# Point mutations in a minibinder against a bacterial DUF2267 protein

The target is a bacterial protein containing a DUF2267 domain, and the chain used here may be only part of the full protein.

Target sequence: MQQDQFIKQVQNRAHLPSRGDAEVATRAVLETLAERLAGNEAFQAAAQLPKGLAAYLQHEYAGTATKYTLDEFFQMVSQREGVELPQAVDHTRVVIEVLGEAISQGEINDIKVQLPPEFDAIFAGSQGEMKVKA

The site is mostly helical. It mixes nonpolar side chains, including target Phe74, Leu85, Pro86, Val89 and Ala121, with the charged Asp71, Asp90, Arg93 and Glu118, and extends into a loop carrying Ala124 and Gly125.

The starting design is a 79-residue minibinder: MSLSKSEREFLEMAAEYFEKNGKKELAELAREFLRTGSDESVSKLMAKFTEVRKTMSPWPGYAWVAYAIAWHEYSLRRQ

Predicted complex (target, then binder):
Amino acid sequence: MQQDQFIKQVQNRAHLPSRGDAEVATRAVLETLAERLAGNEAFQAAAQLPKGLAAYLQHEYAGTATKYTLDEFFQMVSQREGVELPQAVDHTRVVIEVLGEAISQGEINDIKVQLPPEFDAIFAGSQGEMKVKA
Amino acid sequence: MSLSKSEREFLEMAAEYFEKNGKKELAELAREFLRTGSDESVSKLMAKFTEVRKTMSPWPGYAWVAYAIAWHEYSLRRQ
Repeated sequence: MQQDQFIKQVQNRAHLPSRGDAEVATRAVLETLAERLAGNEAFQAAAQLPKGLAAYLQHEYAGTATKYTLDEFFQMVSQREGVELPQAVDHTRVVIEVLGEAISQGEINDIKVQLPPEFDAIFAGSQGEMKVKA
Repeated sequence: MSLSKSEREFLEMAAEYFEKNGKKELAELAREFLRTGSDESVSKLMAKFTEVRKTMSPWPGYAWVAYAIAWHEYSLRRQ
């Protein structure tokens, strides 16, 4: 999936009024995810993405496994994006859904497995082929 | 507006969680929205989610997702 297609999918699914809003939402979610992941996981996901999206997962974080609770994850996305909490949750689900379509099923599953169980909810997206529970 | 299968599941899981945790009105509003899809039901649900968010923490992930689904559906109806 190309970067323009990714951002367009985020814009459409989150009903964002501009492409710029969709890029800010995408950046906020991917940067926060990269901070939450440990080791090489963010790098492995980035390797399957176009450079602009890959940069959100690579150069700003070292796989520090910052111990965000799910609540803190959403608050960080909200703060980075400048939106209210329910919007940040909606945007997180949308970006993660599009990410799962842009990278291999194996890689999105590896990300899910690395995160605590409370995070499973963000991967069981609105469309859903997601097999995160039963 | 039609909810996806997984969106419905999140709202159902959230309803169960809130019922078990002393927030029966929120659970009933979520179930009412699931049954009717009405503008009135989602408006009441959104208001109740917002109120409970201020007085109850933390929430499980599926409850947060249900909150976002309600917000999204409410927003679409206000256009």

Its fourth helix supplies most of the contact, through Trp64, Val65, Tyr67, Ala68, Trp71, His72 and Leu76, while Phe10 reaches in from helix 1. Each mutant is made from the running best and compared with it. The structures are models, and every outcome is a prediction computed from the modeled interface, with nothing measured.

## Tyr62→Arg

The first mutant puts arginine in place of binder Tyr62, a helix 4 residue that only grazes target Ala121. The mutation is predicted to be deleterious, and the binder can no longer be placed with confidence. So slight a contact does not explain the result, though the ring may support the binder's own fold.

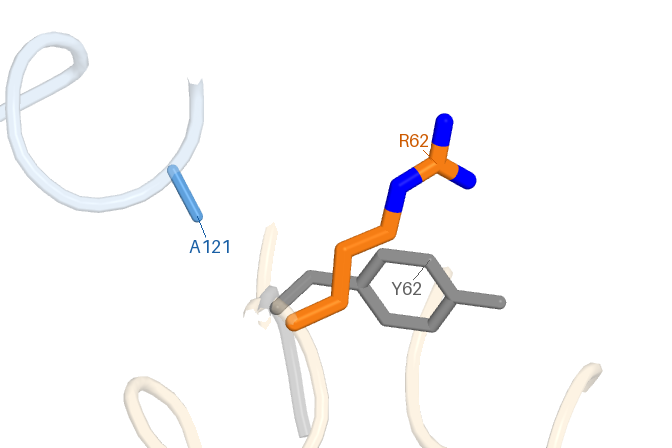
Tyr62→Arg laid onto the earlier pose near target Ala121, with the old side chain gray, the new one orange and target residues blue. These views use one predicted model apiece and draw its polar contacts as dashes; the description keeps to bonds found in a majority of the models.

## His72→Val

Binder His72, on helix 4, lies against target His15 and Asp90 and hydrogen bonds to both. With valine there, predicted binding is weaker. No reliable pose emerges, but a valine side chain cannot make those hydrogen bonds, and that is the likely cost.

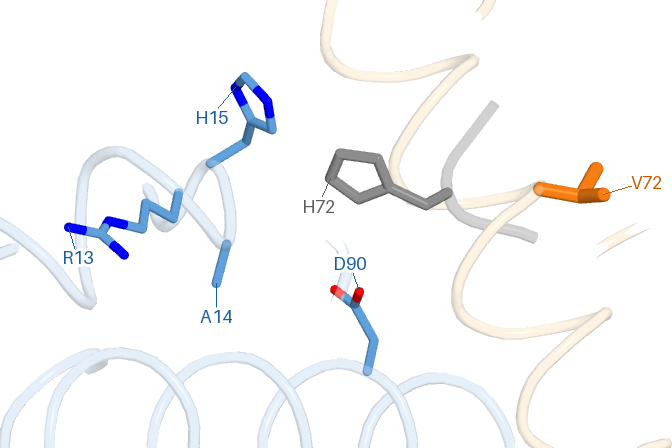
His72→Val laid onto the earlier pose, with target His15 and Asp90.

## His72→Ile

Isoleucine offers a somewhat larger replacement for the same histidine, the partner of target His15 and Asp90. It is predicted to be damaging and leaves the pose uncertain. Extra hydrocarbon apparently cannot stand in for the polar imidazole, and the starting design remains the running best.

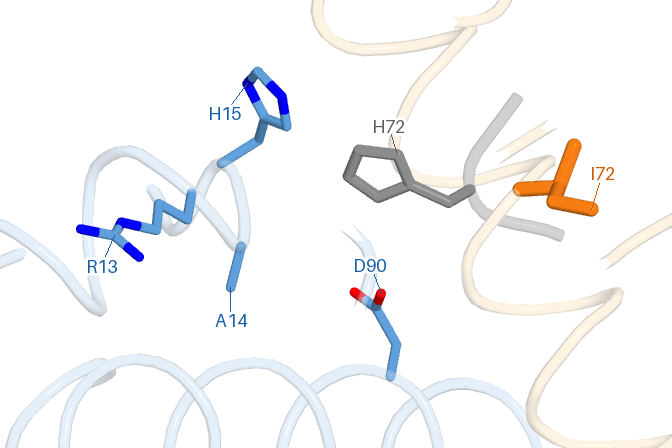
His72→Ile on the earlier pose, beside target Arg13, Ala14, His15 and Asp90.

## Ala68→Glu

Binder Ala68, midway along helix 4, rests on target Val89 and Asp90. Changing it to glutamate is predicted to be severely deleterious. The model gives no trustworthy arrangement, but a longer, acidic side chain would plausibly both crowd the valine and repel the aspartate.

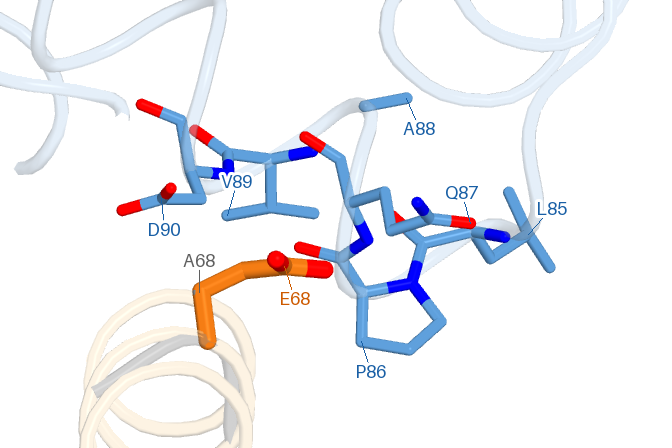
Ala68→Glu laid onto the earlier pose, with target Pro86, Val89 and Asp90.

## Val65→Glu

A turn earlier in the helix, glutamate replaces binder Val65, which touches target Arg93 and Ala121. Predicted binding is weaker, and the binder's placement is unresolved. A salt bridge to the arginine might seem available, but stripping water from a carboxylate in a partly nonpolar spot probably costs more than it returns.

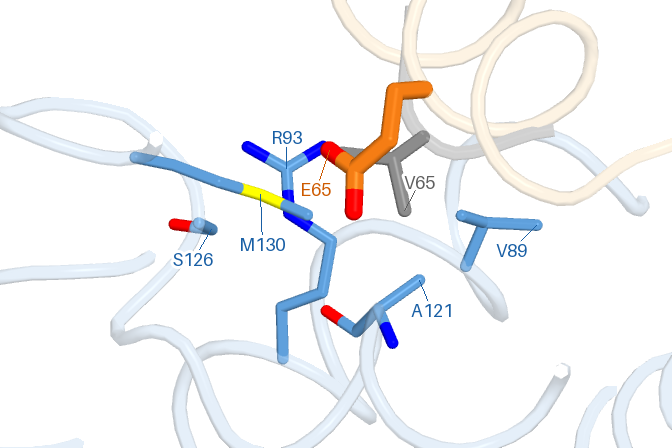
Val65→Glu with target Val89, Arg93 and Ala121.

## Ser6→Glu

On helix 1, binder Ser6 just brushes target Gly125. Glutamate here is predicted to be beneficial, and this mutant becomes the running best. The new side chain makes only glancing contact with target Gln127 and Val132, too little to account for the gain. One possibility is that it steadies the binder, since a negative charge near the start of a helix suits the helix dipole.

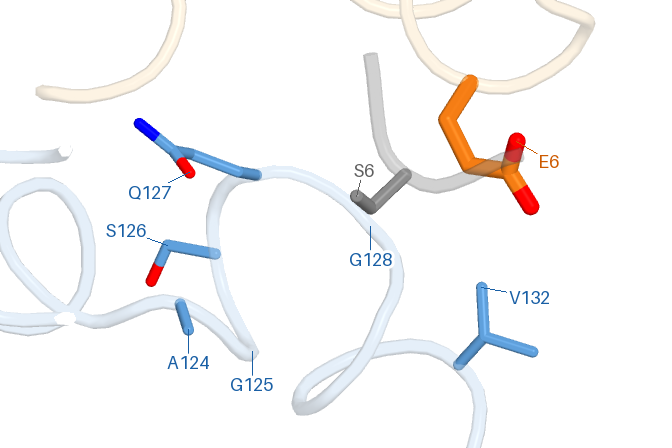
Ser6→Glu with target Gly125, Gln127 and Val132.

## Glu6→Leu

Leucine now replaces binder Glu6 and its light contacts with target Gln127 and Val132. The mutation is predicted to be highly damaging, with no dependable pose. Leucine forms helices readily, so helical preference alone is unlikely to explain what glutamate contributes.

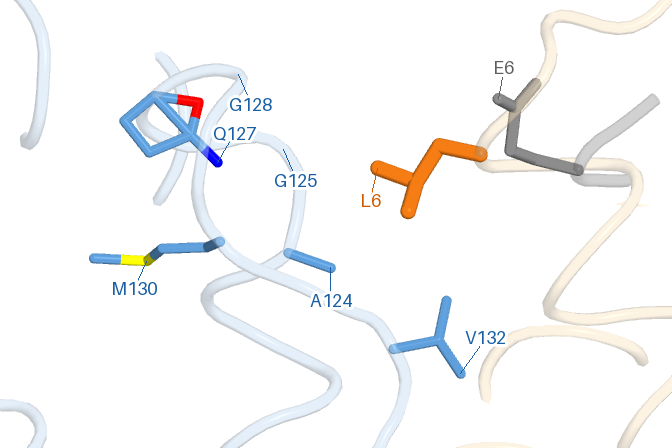
Glu6→Leu with target Gln127, Met130 and Val132.

## Glu6→Ile

The same binder glutamate, at the fringe of target Gln127 and Val132, becomes a β-branched isoleucine. Predicted binding is far weaker, and the complex is again poorly defined. With both hydrophobic shapes faring badly, charge or polarity seems to matter here. Glu6 stays.

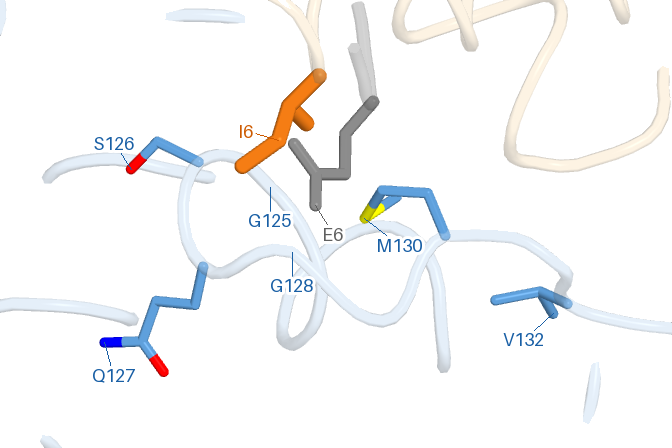
Glu6→Ile with target Gly125, Gln127 and Val132.

## Trp64→Val

Binder Trp64, on helix 4, spreads across target Leu70, Asp71, Phe74, Leu85 and Val89, and hydrogen bonds to Asp71. Cutting it down to valine is predicted to be advantageous, so Val64 joins Glu6 in the running best.

Valine keeps contact with target Asp71, Phe74 and Leu85. The tryptophan's hydrogen bond goes, as does one from binder Ser57 to the same aspartate. In exchange, binder Phe10 meets target Ala121, binder Val65 meets target Phe74, and the backbone of binder Gly61 hydrogen bonds to target Glu118. The indole, for all its contacts, may have kept its neighbors from settling against the target.

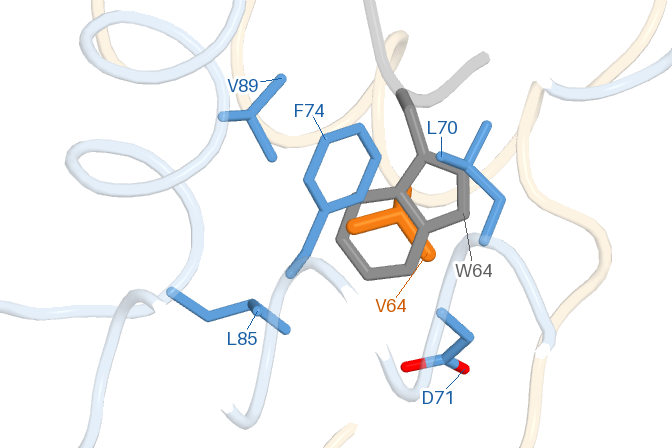
Trp64→Val with target Leu70, Asp71, Phe74, Leu85 and Val89.

## Gly61→Asn

Binder Gly61 sits at the start of helix 4, its backbone bonded to target Glu118. Asparagine in its place is predicted to be strongly deleterious. There is no convincing pose to inspect, but the backbone may be able to approach this closely only when it carries no side chain.

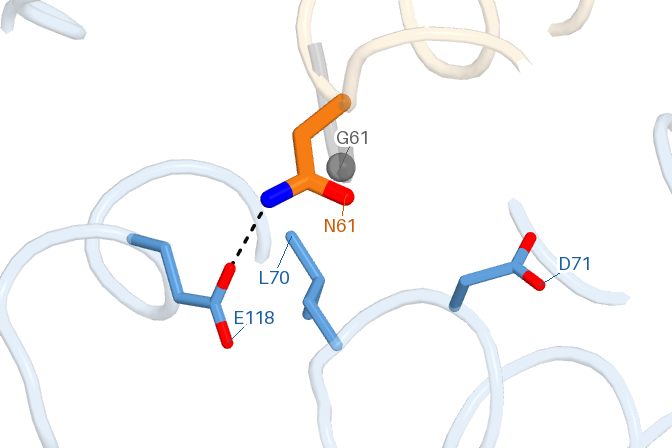
Gly61→Asn with target Leu70, Asp71 and Glu118.

## Met46→Tyr

On helix 3, binder Met46 has no consistent contact with the target. When it becomes tyrosine, predicted binding is stronger, and the mutation is carried forward with Glu6 and Val64. The ring only skims target Pro86, so direct contact hardly explains the gain. In this new running best, binder Glu6 forms a salt bridge with target Arg93 and lies against target Ala124, which suggests another use for its charge.

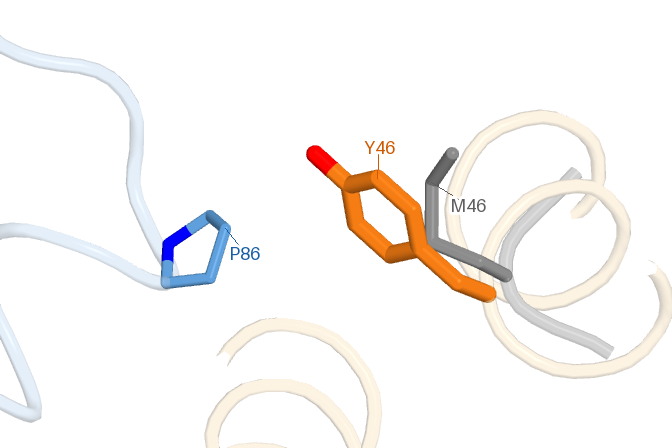
Met46→Tyr with target Pro86.

## Tyr46→Val

Binder Tyr46, lightly touching target Pro86, is shortened to valine. This is predicted to be neutral, and the running best keeps tyrosine. Valine makes no lasting target contact. Binder Met13 picks up target Val132, while binder Glu6 and Trp71 lose their packing against target Ala124 and Asp90, respectively. Since valine does about as well without reaching the proline, tyrosine's advantage over methionine may arise within the binder.

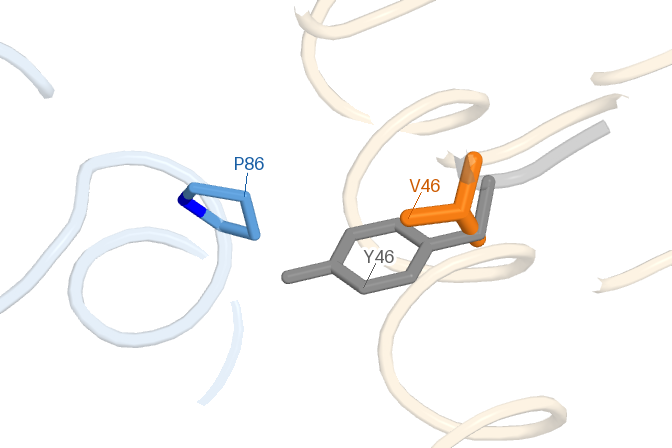
Tyr46→Val with target Pro86.

## Val65→Trp

Tryptophan replaces binder Val65, which now rests against target Phe74. Predicted binding is much weaker. The indole reaches target Phe74, Val89, Ala121 and Ile122, but the binder shifts. Although binder Tyr67 gains target Leu85, binder Glu6 loses both its salt bridge to target Arg93 and its contact with Ala124. The added bulk seems to buy local packing at the expense of the overall fit.

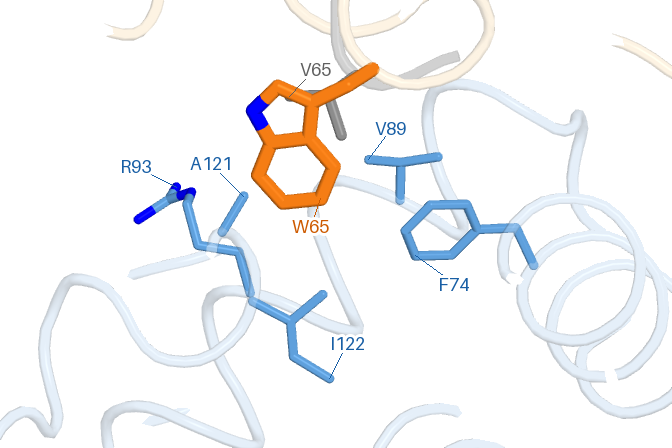
Val65→Trp with target Phe74, Val89, Arg93, Ala121 and Ile122.

## Val64→Leu

Binder Val64, in contact with target Asp71, Phe74 and Leu85, grows by one carbon to leucine. The mutation is predicted to be tolerated, with no real gain, so valine stays. Leucine holds target Asp71 and Phe74 but lets go of Leu85. Binder Val65 trades target Phe74 for Arg93, and binder Ala68 gains target Asp90, while binder Glu6 and Phe10 slip off target Ala124 and Ala121. These exchanges appear roughly to cancel.

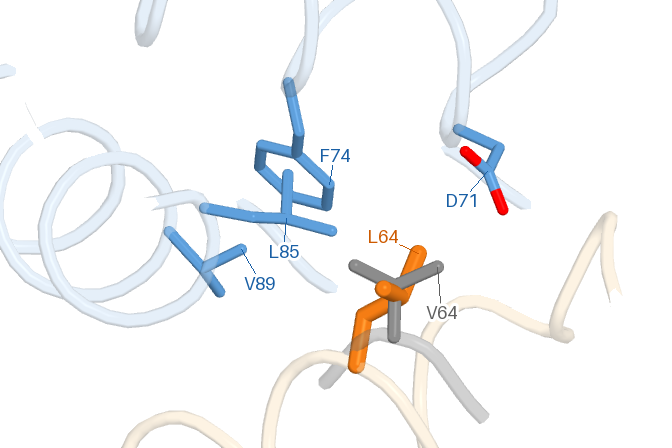
Val64→Leu with target Asp71, Phe74, Leu85 and Val89.

## Ala68→Phe

In the running best, binder Ala68 nestles against target Pro86 and Val89. Phenylalanine here is predicted to be very damaging. Its ring contacts target Phe74 and Val89, but the binder moves, and its Glu6 comes away from target Ala124. Because phenylalanine is uncharged, size alone looks sufficient to upset this position.

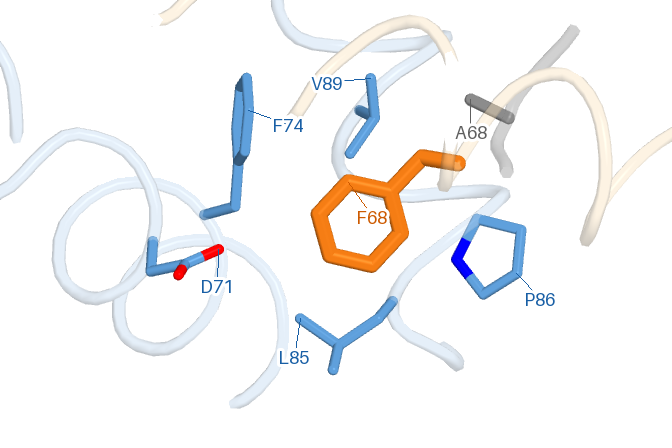
Ala68→Phe with target Phe74, Pro86 and Val89.

## Gly61→Asn with Tyr46 present

Asparagine again replaces binder Gly61, whose backbone still bonds to target Glu118, this time in the design carrying Tyr46. Predicted binding is far weaker, and the binder finds no well-defined position. The same result in both backgrounds supports the idea that there is little room at the start of helix 4.

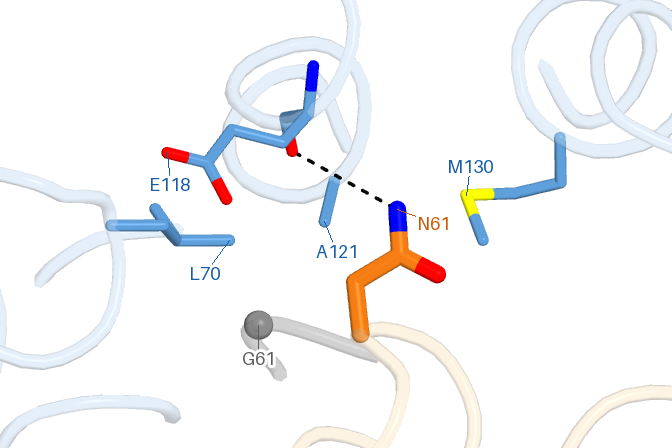
Gly61→Asn with target Leu70, Glu118, Ala121 and Met130.

## Met13→Glu

Binder Met13, on helix 1, makes no persistent contact with the target. Its mutation to glutamate is predicted to be neutral, and methionine is retained. Glutamate does not engage the target either, so its charge can presumably stay in water at little cost.

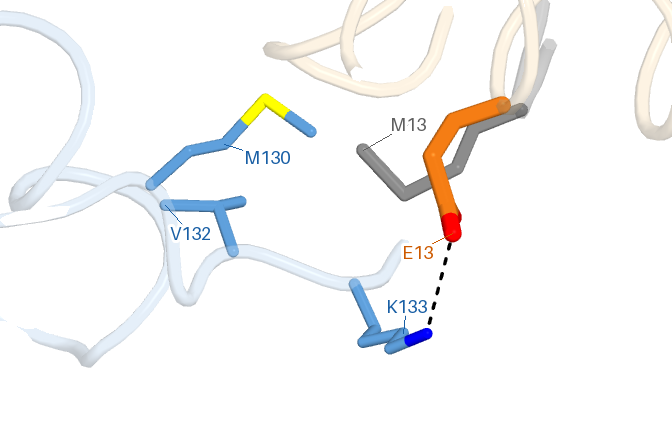
Met13→Glu with target Met130, Val132 and Lys133.

## Ala68→Asp

Aspartate is next at binder position 68, where alanine's methyl group meets target Pro86 and Val89. It is predicted to be highly deleterious and yields no credible pose. Even this short acid is larger than alanine, and it would bring negative charge close to target Asp90. Taken with glutamate and phenylalanine, it points to a tight, nonpolar fit.

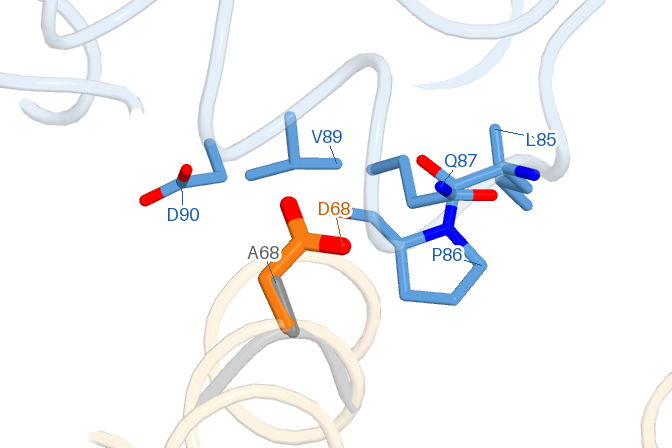
Ala68→Asp laid onto the earlier pose, with target Pro86, Val89 and Asp90.

## Phe10→Trp

Binder Phe10 reaches from helix 1 to target Ala121. With tryptophan there, predicted binding is essentially unchanged, and phenylalanine is kept. The larger ring touches both target Arg93 and Ala121, but binder Glu6 loses its salt bridge to that arginine and its packing against target Ala124. The added surface may simply offset those losses.

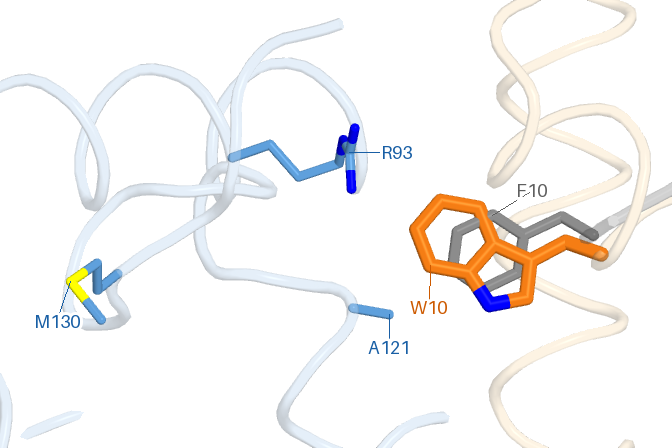
Phe10→Trp with target Arg93, Ala121 and Met130.

## Ser6→Glu, Met46→Tyr and Trp64→Val together

The best design overall carries these three mutations. Its predicted binding is far stronger than that of the starting design, and its interface is modeled with confidence.

Final sequence: MSLSKEEREFLEMAAEYFEKNGKKELAELAREFLRTGSDESVSKLYAKFTEVRKTMSPWPGYAVVAYAIAWHEYSLRRQ

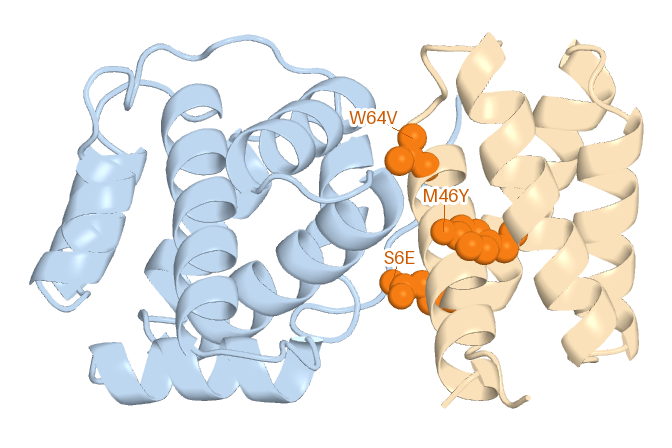
The whole final complex, with the target pale blue, the binder pale orange and the side chains that differ from the start as orange spheres.

## What the target wants from a binder

The predictions favor a helix that lies close to the target and presents compact side chains at its center. That means glycine at binder position 61, with its backbone bonded to target Glu118, and alanine at 68 against target Pro86 and Val89. Between them, valine at 65 meets target Phe74, and valine or leucine at 64 meets target Asp71 and Phe74.

Larger and charged groups surround this center. Binder Tyr67 and Trp71 cover target Pro86, with the tryptophan extending to Gln87 and Asp90. Target Asp71 takes a salt bridge from binder Arg53 and a backbone hydrogen bond from binder Trp59, though no mutant tests these four binder positions. On helix 1, the predictions favor glutamate at 6, within reach of target Arg93, and accept phenylalanine or tryptophan at 10 over target Ala121. Binder position 46 does about equally well with tyrosine or valine, and 13 with methionine or glutamate.

The models argue against bulky aromatics at binder positions 64, 65 and 68, acids at 65 and 68, asparagine at 61, and leucine or isoleucine at 6. In the starting background they also prefer Tyr62 to arginine and His72 to valine or isoleucine, although neither residue is among the final contacts. On this surface, a side chain that lets the whole binder sit well appears to be worth more than one that touches more of the target itself.